Student: Which surface of the target does this nanobody cover?

Tutor: The target is a bacterial UspA domain-containing protein. The binder covers a loop near its N-terminus and parts of two helices, a mixture of acidic and hydrophobic side chains. All structures and outcomes here come from computation, with nothing measured at the bench.

Student: Here is the target: MAATKVLVPYNFTTQEEKALDFVINTFSQVKEAKITLFNAYPALPSVDMSASPELSKMKGPIASLSKELTEREEALKSVRQYLLDNGFDEDRVDYVFKERKKSVAEEIADLVTNGHYRVVVLSRQPVKVTRLFGRGVHAKLLSTLKNITICIAT

And the starting nanobody: DVQLVESGGGLVQAGGSLRVSCAASGRRSPNNDRGWFRQAPGKEREFVAAIRGVGGSTYYADSVKGRFTISRDSAKNTVYLQMNSLKPEDTAVYYCAAPRVPLLEELDDPDAYGYWGQGTQVTVSS

Modelled complex:
Amino acid sequence: MAATKVLVPYNFTTQEEKALDFVINTFSQVKEAKITLFNAYPALPSVDMSASPELSKMKGPIASLSKELTEREEALKSVRQYLLDNGFDEDRVDYVFKERKKSVAEEIADLVTNGHYRVVVLSRQPVKVTRLFGRGVHAKLLSTLKNITICIAT
Amino acid sequence: DVQLVESGGGLVQAGGSLRVSCAASGRRSPNNDRGWFRQAPGKEREFVAAIRGVGGSTYYADSVKGRFTISRDSAKNTVYLQMNSLKPEDTAVYYCAAPRVPLLEELDDPDAYGYWGQGTQVTVSS
Repeated sequence: MAATKVLVPYNFTTQEEKALDFVINTFSQVKEAKITLFNAYPALPSVDMSASPELSKMKGPIASLSKELTEREEALKSVRQYLLDNGFDEDRVDYVFKERKKSVAEEIADLVTNGHYRVVVLSRQPVKVTRLFGRGVHAKLLSTLKNITICIAT
Repeated sequence: DVQLVESGGGLVQAGGSLRVSCAASGRRSPNNDRGWFRQAPGKEREFVAAIRGVGGSTYYADSVKGRFTISRDSAKNTVYLQMNSLKPEDTAVYYCAAPRVPLLEELDDPDAYGYWGQGTQVTVSS
């Protein structure tokens, strides 16, 4: 009996609460559904920056970015726990936290294809801060992926 | 669900100090991010300070930086707001709040918070 794999890209905004509500209401009682939370974090500066004389000025900003990544991963684990507290067994929710090597849309598309996901649950981007960031993701996924269900929770 | 109860408000003279507390109860709160907001009569609720549950990073509104300090006692599941050098314009009802899930950016937006206490009055006399 094949698991239905559901991908939930997660960006830590209030709009993602709507995606989580949809996931809980739709899949919590569907025992063959497995949920993957996904966040692609921006890359830290490369080793080439450490070779530059001017990079000594960036020691503090680089350390601050590393702390932010640690907090982001722990926040993603907290969202997993939120789902477990709302009806999912431990083996039905995991997460992927990886460095982004390409656009967010491309990272989602790659994960869907390589992981054989059947459903992607998206949210509407917040009006103020991430409106432009999220503009192209939905269109890119629709043009790239086939044989997948894309849900947009608003 | 988490229940948030503020305490420690009162009357204080300008230049004085006051500490308000926010105790949390309930076992279904894996998210320990906390924010303090305040609302003066006739004004909109405004952000004061926030503390992340993981890592303990703190954030402050410009109007209170250097005067207010947010902190946490994890053993008591309680968050504090130490308010020093108080001014009459700090007079407000102070609310403790928590989001349902962690937020990386909207910590200063009251609409991002799903759980609210009843508030505690802080009055600063001139």

Numbering runs sequentially along each chain, without an antibody scheme. Round one changes the binder's Pro30 to Ala, Gly55 to Asn, Ser57 to Asp and Val101 to Asn. What do the original residues touch?

Tutor: On the target, Pro30 rests on Gln81, Gly55 grazes Lys67 and Glu71, Ser57 hydrogen-bonds to Glu71, and Val101 lies against Tyr82. The variant comes out behind in the prediction, with no reliable pose. Putting an acid beside Glu71 or a polar group against Tyr82 may hurt. The starting design remains our reference, the best so far.

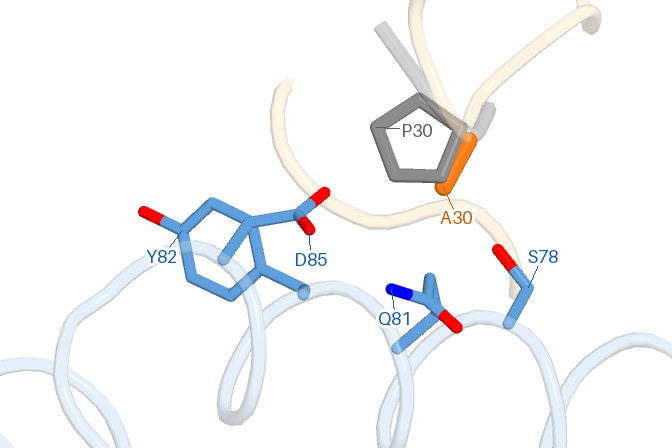
Pro30 to Ala, overlaid on the earlier pose near the target's Gln81 and Tyr82, with the old side chain gray, the new one orange and target residues blue. Here and below, any dashes link polar atoms that lie close in one sampled model; only those that persist from model to model count as bonds in the text.

Student: What about Arg52 to Gln with Gly114 to Arg?

Tutor: Arg52, in CDR2, brushes the target's Glu71, while Gly114, in CDR3, has no lasting contact. This pair comes out ahead and becomes the reference. Arg114 forms a salt bridge with the target's Glu17, plausibly the main benefit, as Gln52 still only brushes Glu71. The binder's Pro102 also gains a backbone hydrogen bond to Tyr10 and trades Ser78 for Val79, while Val101 leaves Tyr82.

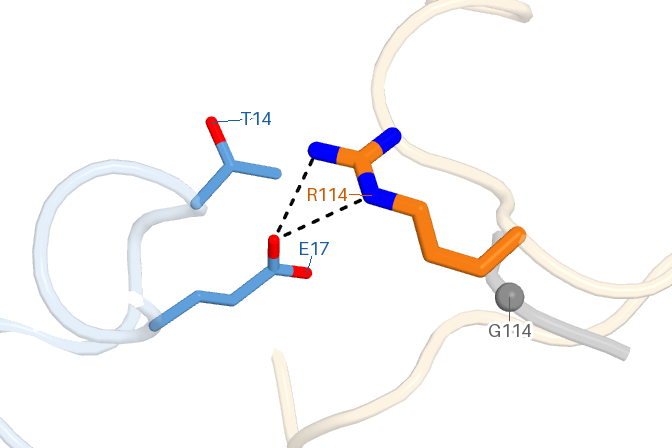
Gly114 to Arg, beside the target's Thr14 and Glu17.

Student: Round three takes Gly55 to Thr and Arg100 to Thr.

Tutor: Gly55 skims the target's Lys67 and Glu71; Arg100 lies along Glu17 and pairs with Asp21. The prediction puts this far behind, without a dependable pose. Threonine lacks the reach and charge for that salt bridge, though replacing a flexible glycine could also matter.

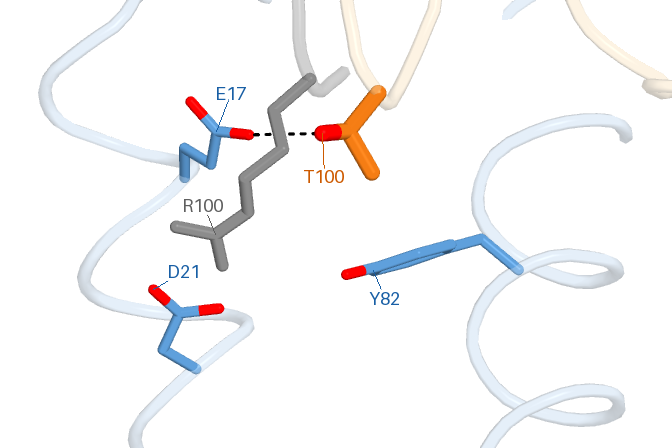
Arg100 to Thr, near the target's Glu17, Asp21 and Tyr82.

Student: And Val54 to Ala with Leu103 to Ile?

Tutor: Val54 sits against the target's Glu74, and Leu103 against Thr13 and Thr14. The variant comes out ahead, so both mutations stay. Ala54 touches Glu71 and Glu74, Ile103 keeps Thr13, and the binder's Pro30 reaches Ser78. These small shifts don't clearly explain the gain.

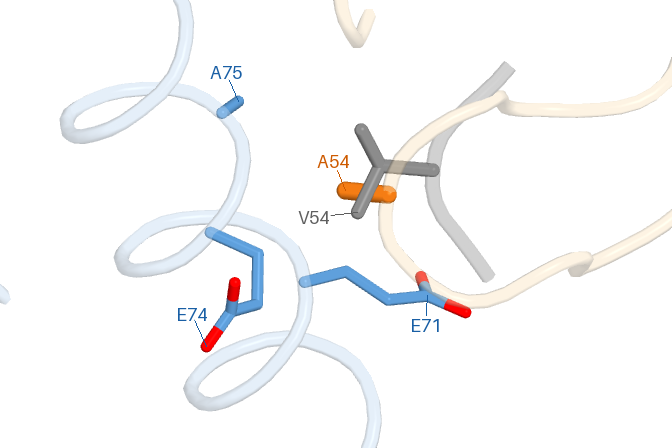
Val54 to Ala, by the target's Glu71, Glu74 and Ala75.

Student: Next is Ser57 to Lys with Arg114 to Gly.

Tutor: Ser57 hydrogen-bonds to the target's Glu71 through backbone and side chain, and Arg114 pairs with Glu17. This lands far behind the reference, with no trustworthy pose. Lysine might seem suited to Glu71, but it replaces a short hydrogen-bonding residue just as the Glu17 bridge is removed. Either loss could be responsible.

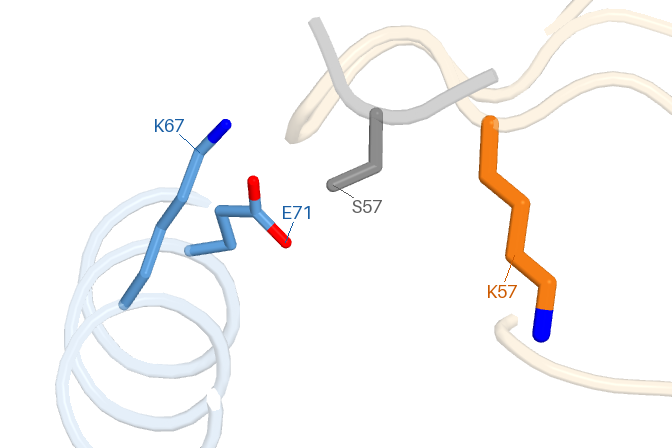
Ser57 to Lys, near the target's Lys67 and Glu71.

Student: How do Gln52 to Arg and Glu106 to Gly fare?

Tutor: Gln52 hardly reaches the target's Glu71. Glu106 rests on Thr13 and Thr14, hydrogen-bonding to the latter's backbone and side chain. The prediction comes out about level, and the reference stands. Gly106 loses those contacts, Arg52 stays marginal, and Ile103 picks up the target's Phe12. The hydrogen bonds seem dispensable, perhaps because water can replace them.

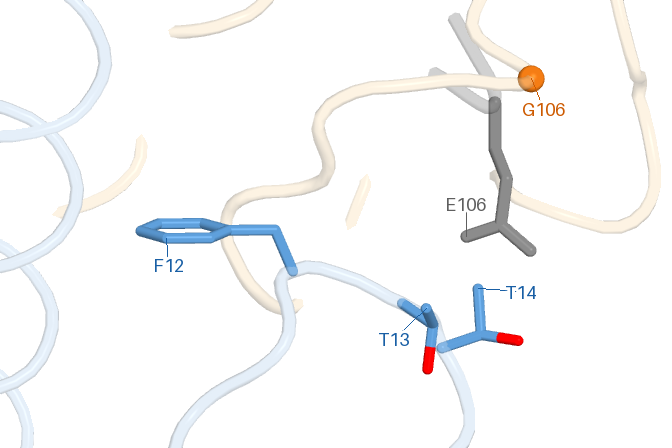
Glu106 to Gly, beside the target's Phe12, Thr13 and Thr14.

Student: Round seven combines Gln52 to Glu, Ile103 to Lys, Ala112 to Ser and Arg114 to Glu.

Tutor: Gln52 grazes the target's Glu71, Ile103 lies on Thr13, Ala112 grazes Thr14, and Arg114 bridges to Glu17. Together they come out far behind. Lys103 takes over the Glu17 bridge and Ser112 hydrogen-bonds to Thr14, but Glu114 loses contact, Glu52 sits near the like-charged Glu71, and Pro102 lets go of Tyr10 and Val79. Adding acids against an acidic surface probably contributes.

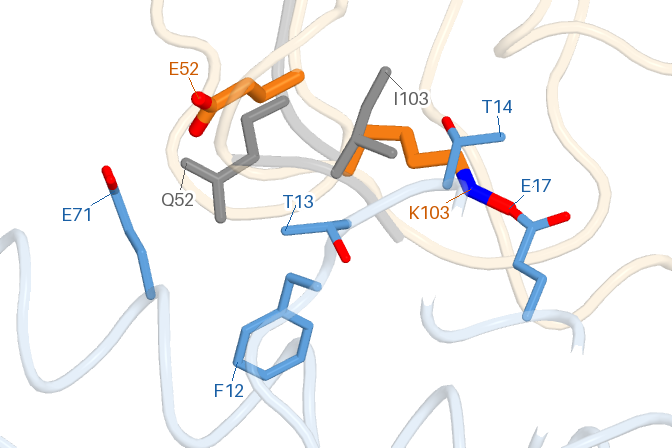
Ile103 to Lys and Gln52 to Glu, with the target's Thr13, Thr14, Glu17 and Glu71.

Student: Then come Gly55 to Lys, Tyr59 to Gly, Pro102 to Thr and Leu104 to Val.

Tutor: Gly55 skims the target's Lys67 and Glu71, and Tyr59 has no regular partner. Pro102 bonds to Tyr10 and nestles against Ala75 and Val79. Leu104 contacts Phe12 and Arg72, with a backbone-to-backbone hydrogen bond to Phe12. The variant falls far behind, and no convincing pose emerges. Losing proline's rigidity and leucine's reach may unseat CDR3, although four mutations blur the cause.

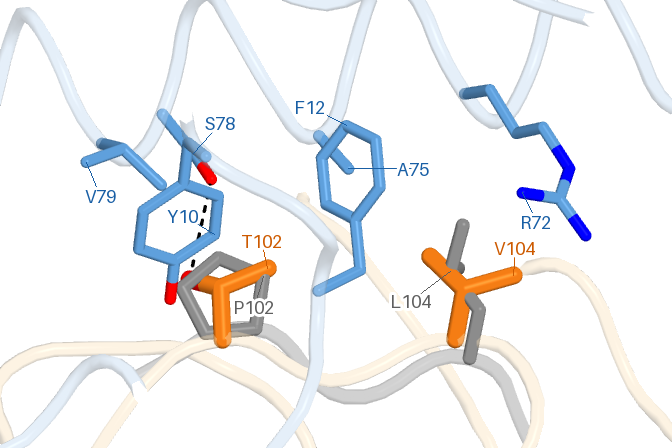
Pro102 to Thr and Leu104 to Val, among the target's Tyr10, Phe12, Arg72, Ala75 and Val79.

Student: What of Arg34 to Met, Ala54 to Val, Pro99 to Val and Val101 to Ile?

Tutor: Arg34 and Pro99 make no consistent target contact. Ala54 touches the target's Glu71 and Glu74, and Val101 touches Glu17. This set comes out ahead in the prediction, and all four carry forward. Ile101 spreads across Tyr10, Glu16, Glu17, Leu20 and Tyr82, suggesting that its extra carbon helps fill a partly hydrophobic pocket. Val54 adds Ala75 and Ile103 adds Phe12 and Thr14, while Pro30 loses its packing. Met34 and Val99 stay off the target but could reshape the loops, so the credit remains shared.

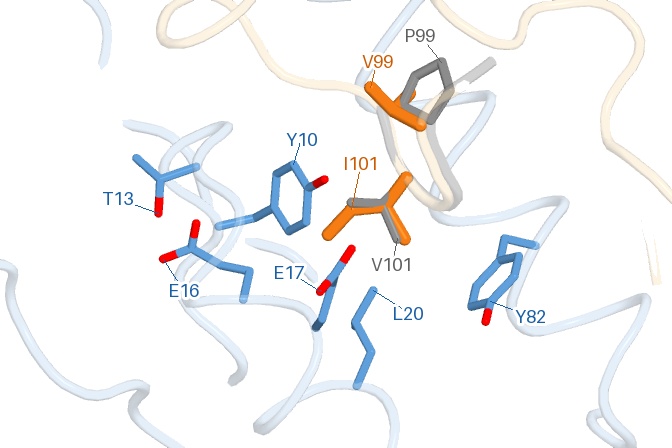
Val101 to Ile and Pro99 to Val, with the target's Tyr10, Glu16, Glu17, Leu20 and Tyr82.

Student: Round ten pairs Gln52 to Arg with Ala112 to Asn.

Tutor: Gln52 now has no steady partner, and Ala112 just brushes the target's Thr14. The pair comes out behind. Neither new residue gains a contact. The binder's Glu105 reaches Thr13 and Thr14, but Arg100 loses a hydrogen bond to the backbone of Glu17. The cause is unclear from these contacts.

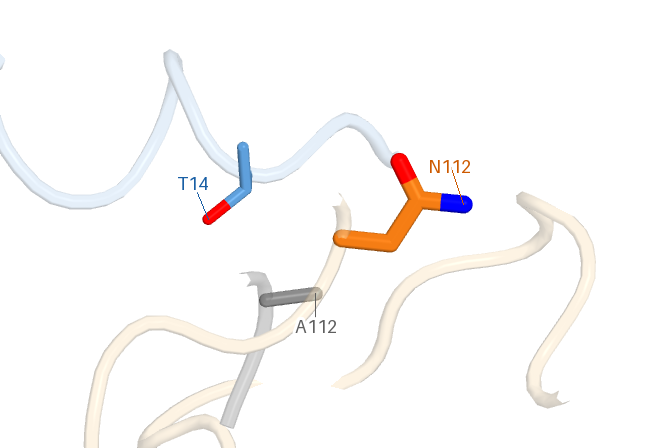
Ala112 to Asn, next to the target's Thr14.

Student: And Ile101 to Met with Arg114 to Tyr?

Tutor: Ile101 occupies the target's pocket between Tyr10 and Tyr82, and Arg114 pairs with Glu17. The prediction leaves this far behind. Met101 retains only Leu20 and Tyr82, Tyr114 loses the bridge, and the hydrogen bonds from Arg100 to Glu17 and Pro102 to Tyr10 disappear. A new bridge from the binder's Arg28 to the target's Asp85 doesn't compensate. Unbranched methionine may fit less snugly, and tyrosine offers no positive charge.

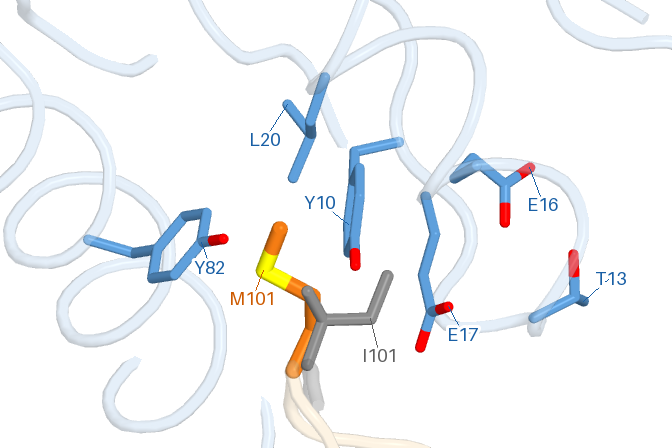
Ile101 to Met, among the target's Tyr10, Glu17, Leu20 and Tyr82.

Student: What happens with Pro102 to Asp and Glu106 to Ala?

Tutor: Pro102 holds the target's Tyr10, Ala75 and Val79, while Glu106 bonds to the backbone of Thr14. The result is far behind, with the pose uncertain. Since glycine was tolerated at 106, the likelier cause is aspartate, a charge placed against nonpolar side chains.

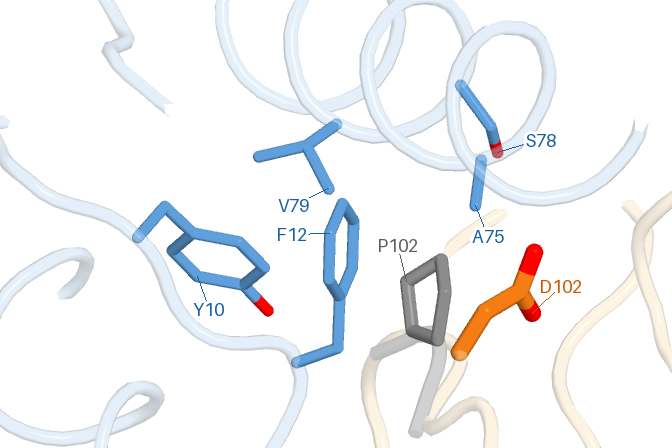
Pro102 to Asp, near the target's Tyr10, Ala75 and Val79.

Student: Round thirteen has Ser57 to Arg and Ile103 to Arg.

Tutor: Ser57 now only grazes the target's Glu71; Ile103 covers Phe12, Thr13 and Thr14. This comes out far behind. Arg57 does bridge to Glu71, but Arg103 keeps only Thr13, and the binder again loses its hydrogen bonds to Glu17 and Tyr10. A peripheral salt bridge apparently cannot make up for a loosened CDR3.

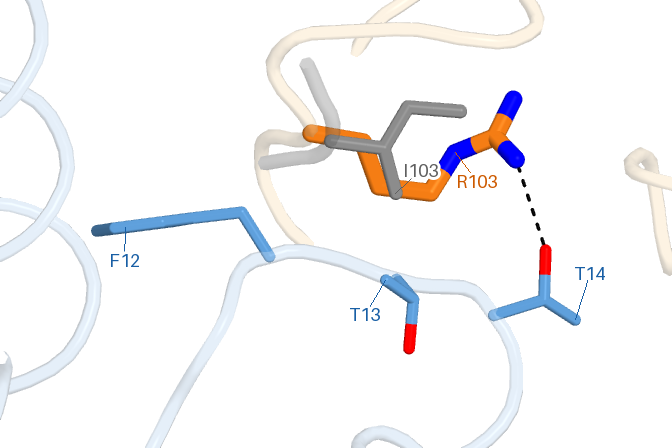
Ile103 to Arg, against the target's Phe12, Thr13 and Thr14.

Student: How about Ile101 to Asp with Arg114 to Leu?

Tutor: Ile101 fills the pocket lined by the target's Tyr10, Leu20 and Tyr82, and Arg114 pairs with Glu17. The variant trails far behind and has no settled pose. Aspartate would bury a negative charge near Glu16 and Glu17, while leucine cannot form the bridge; both probably cost something.

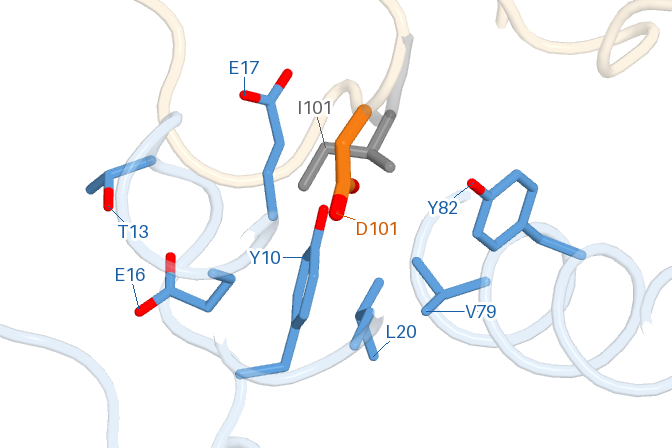
Ile101 to Asp, overlaid on the earlier pose near the target's Tyr10, Glu16, Glu17, Leu20 and Tyr82.

Student: And Ser57 to Phe with Ile101 to Arg?

Tutor: Ser57 brushes the target's Glu71, and Ile101 sits in that same pocket. These come out far behind in the prediction, with no credible pose. Despite the nearby acids, arginine is probably too long and polar for the pocket, though bulky Phe57 may also interfere.

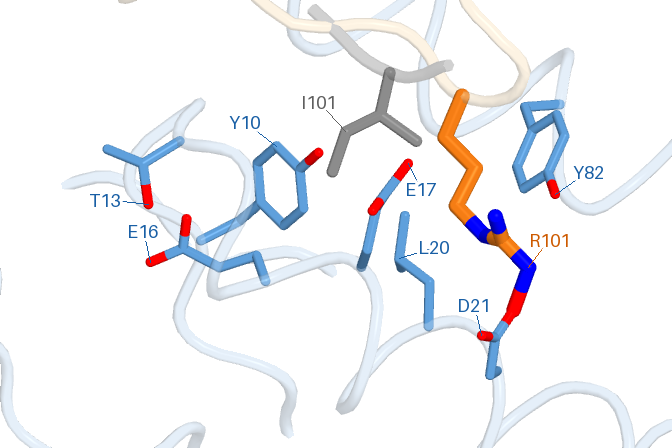
Ile101 to Arg, among the target's Tyr10, Glu17, Leu20, Asp21 and Tyr82.

Student: Which design is best overall?

Tutor: The one from round nine. It comes out far ahead of the start, with a moderately confident predicted interface. It carries Arg34 to Met, Arg52 to Gln, Pro99 to Val, Val101 to Ile, Leu103 to Ile and Gly114 to Arg: DVQLVESGGGLVQAGGSLRVSCAASGRRSPNNDMGWFRQAPGKEREFVAAIQGVGGSTYYADSVKGRFTISRDSAKNTVYLQMNSLKPEDTAVYYCAAVRIPILEELDDPDAYRYWGQGTQVTVSS

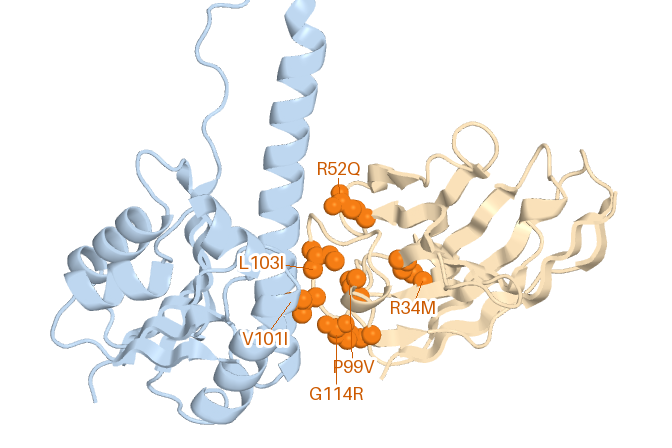
The final complex, with the target pale blue, the binder pale orange and side chains that differ from the start as orange spheres.

Student: So what does this target want from a binder?

Tutor: The predictions favor a hydrophobic stretch of CDR3 flanked by positive charges. The binder's Ile101 fills the target's pocket at Tyr10, Leu20 and Tyr82. Pro102 meets Tyr10, Ala75 and Val79, while Ile103 and Leu104 cover the Phe12 loop. Arg100 and Arg114 pair with the target's Asp21 and Glu17. In CDR2, a small nonpolar residue at 54 suits the helix around Glu74, whereas the binder's Glu106 appears optional.

Although mutations always came in groups, the predictions argue against charges at binder positions 101 to 103, giving up either arginine, adding acids near the target's Glu71, or replacing the small Gly55 and Ser57 with larger residues.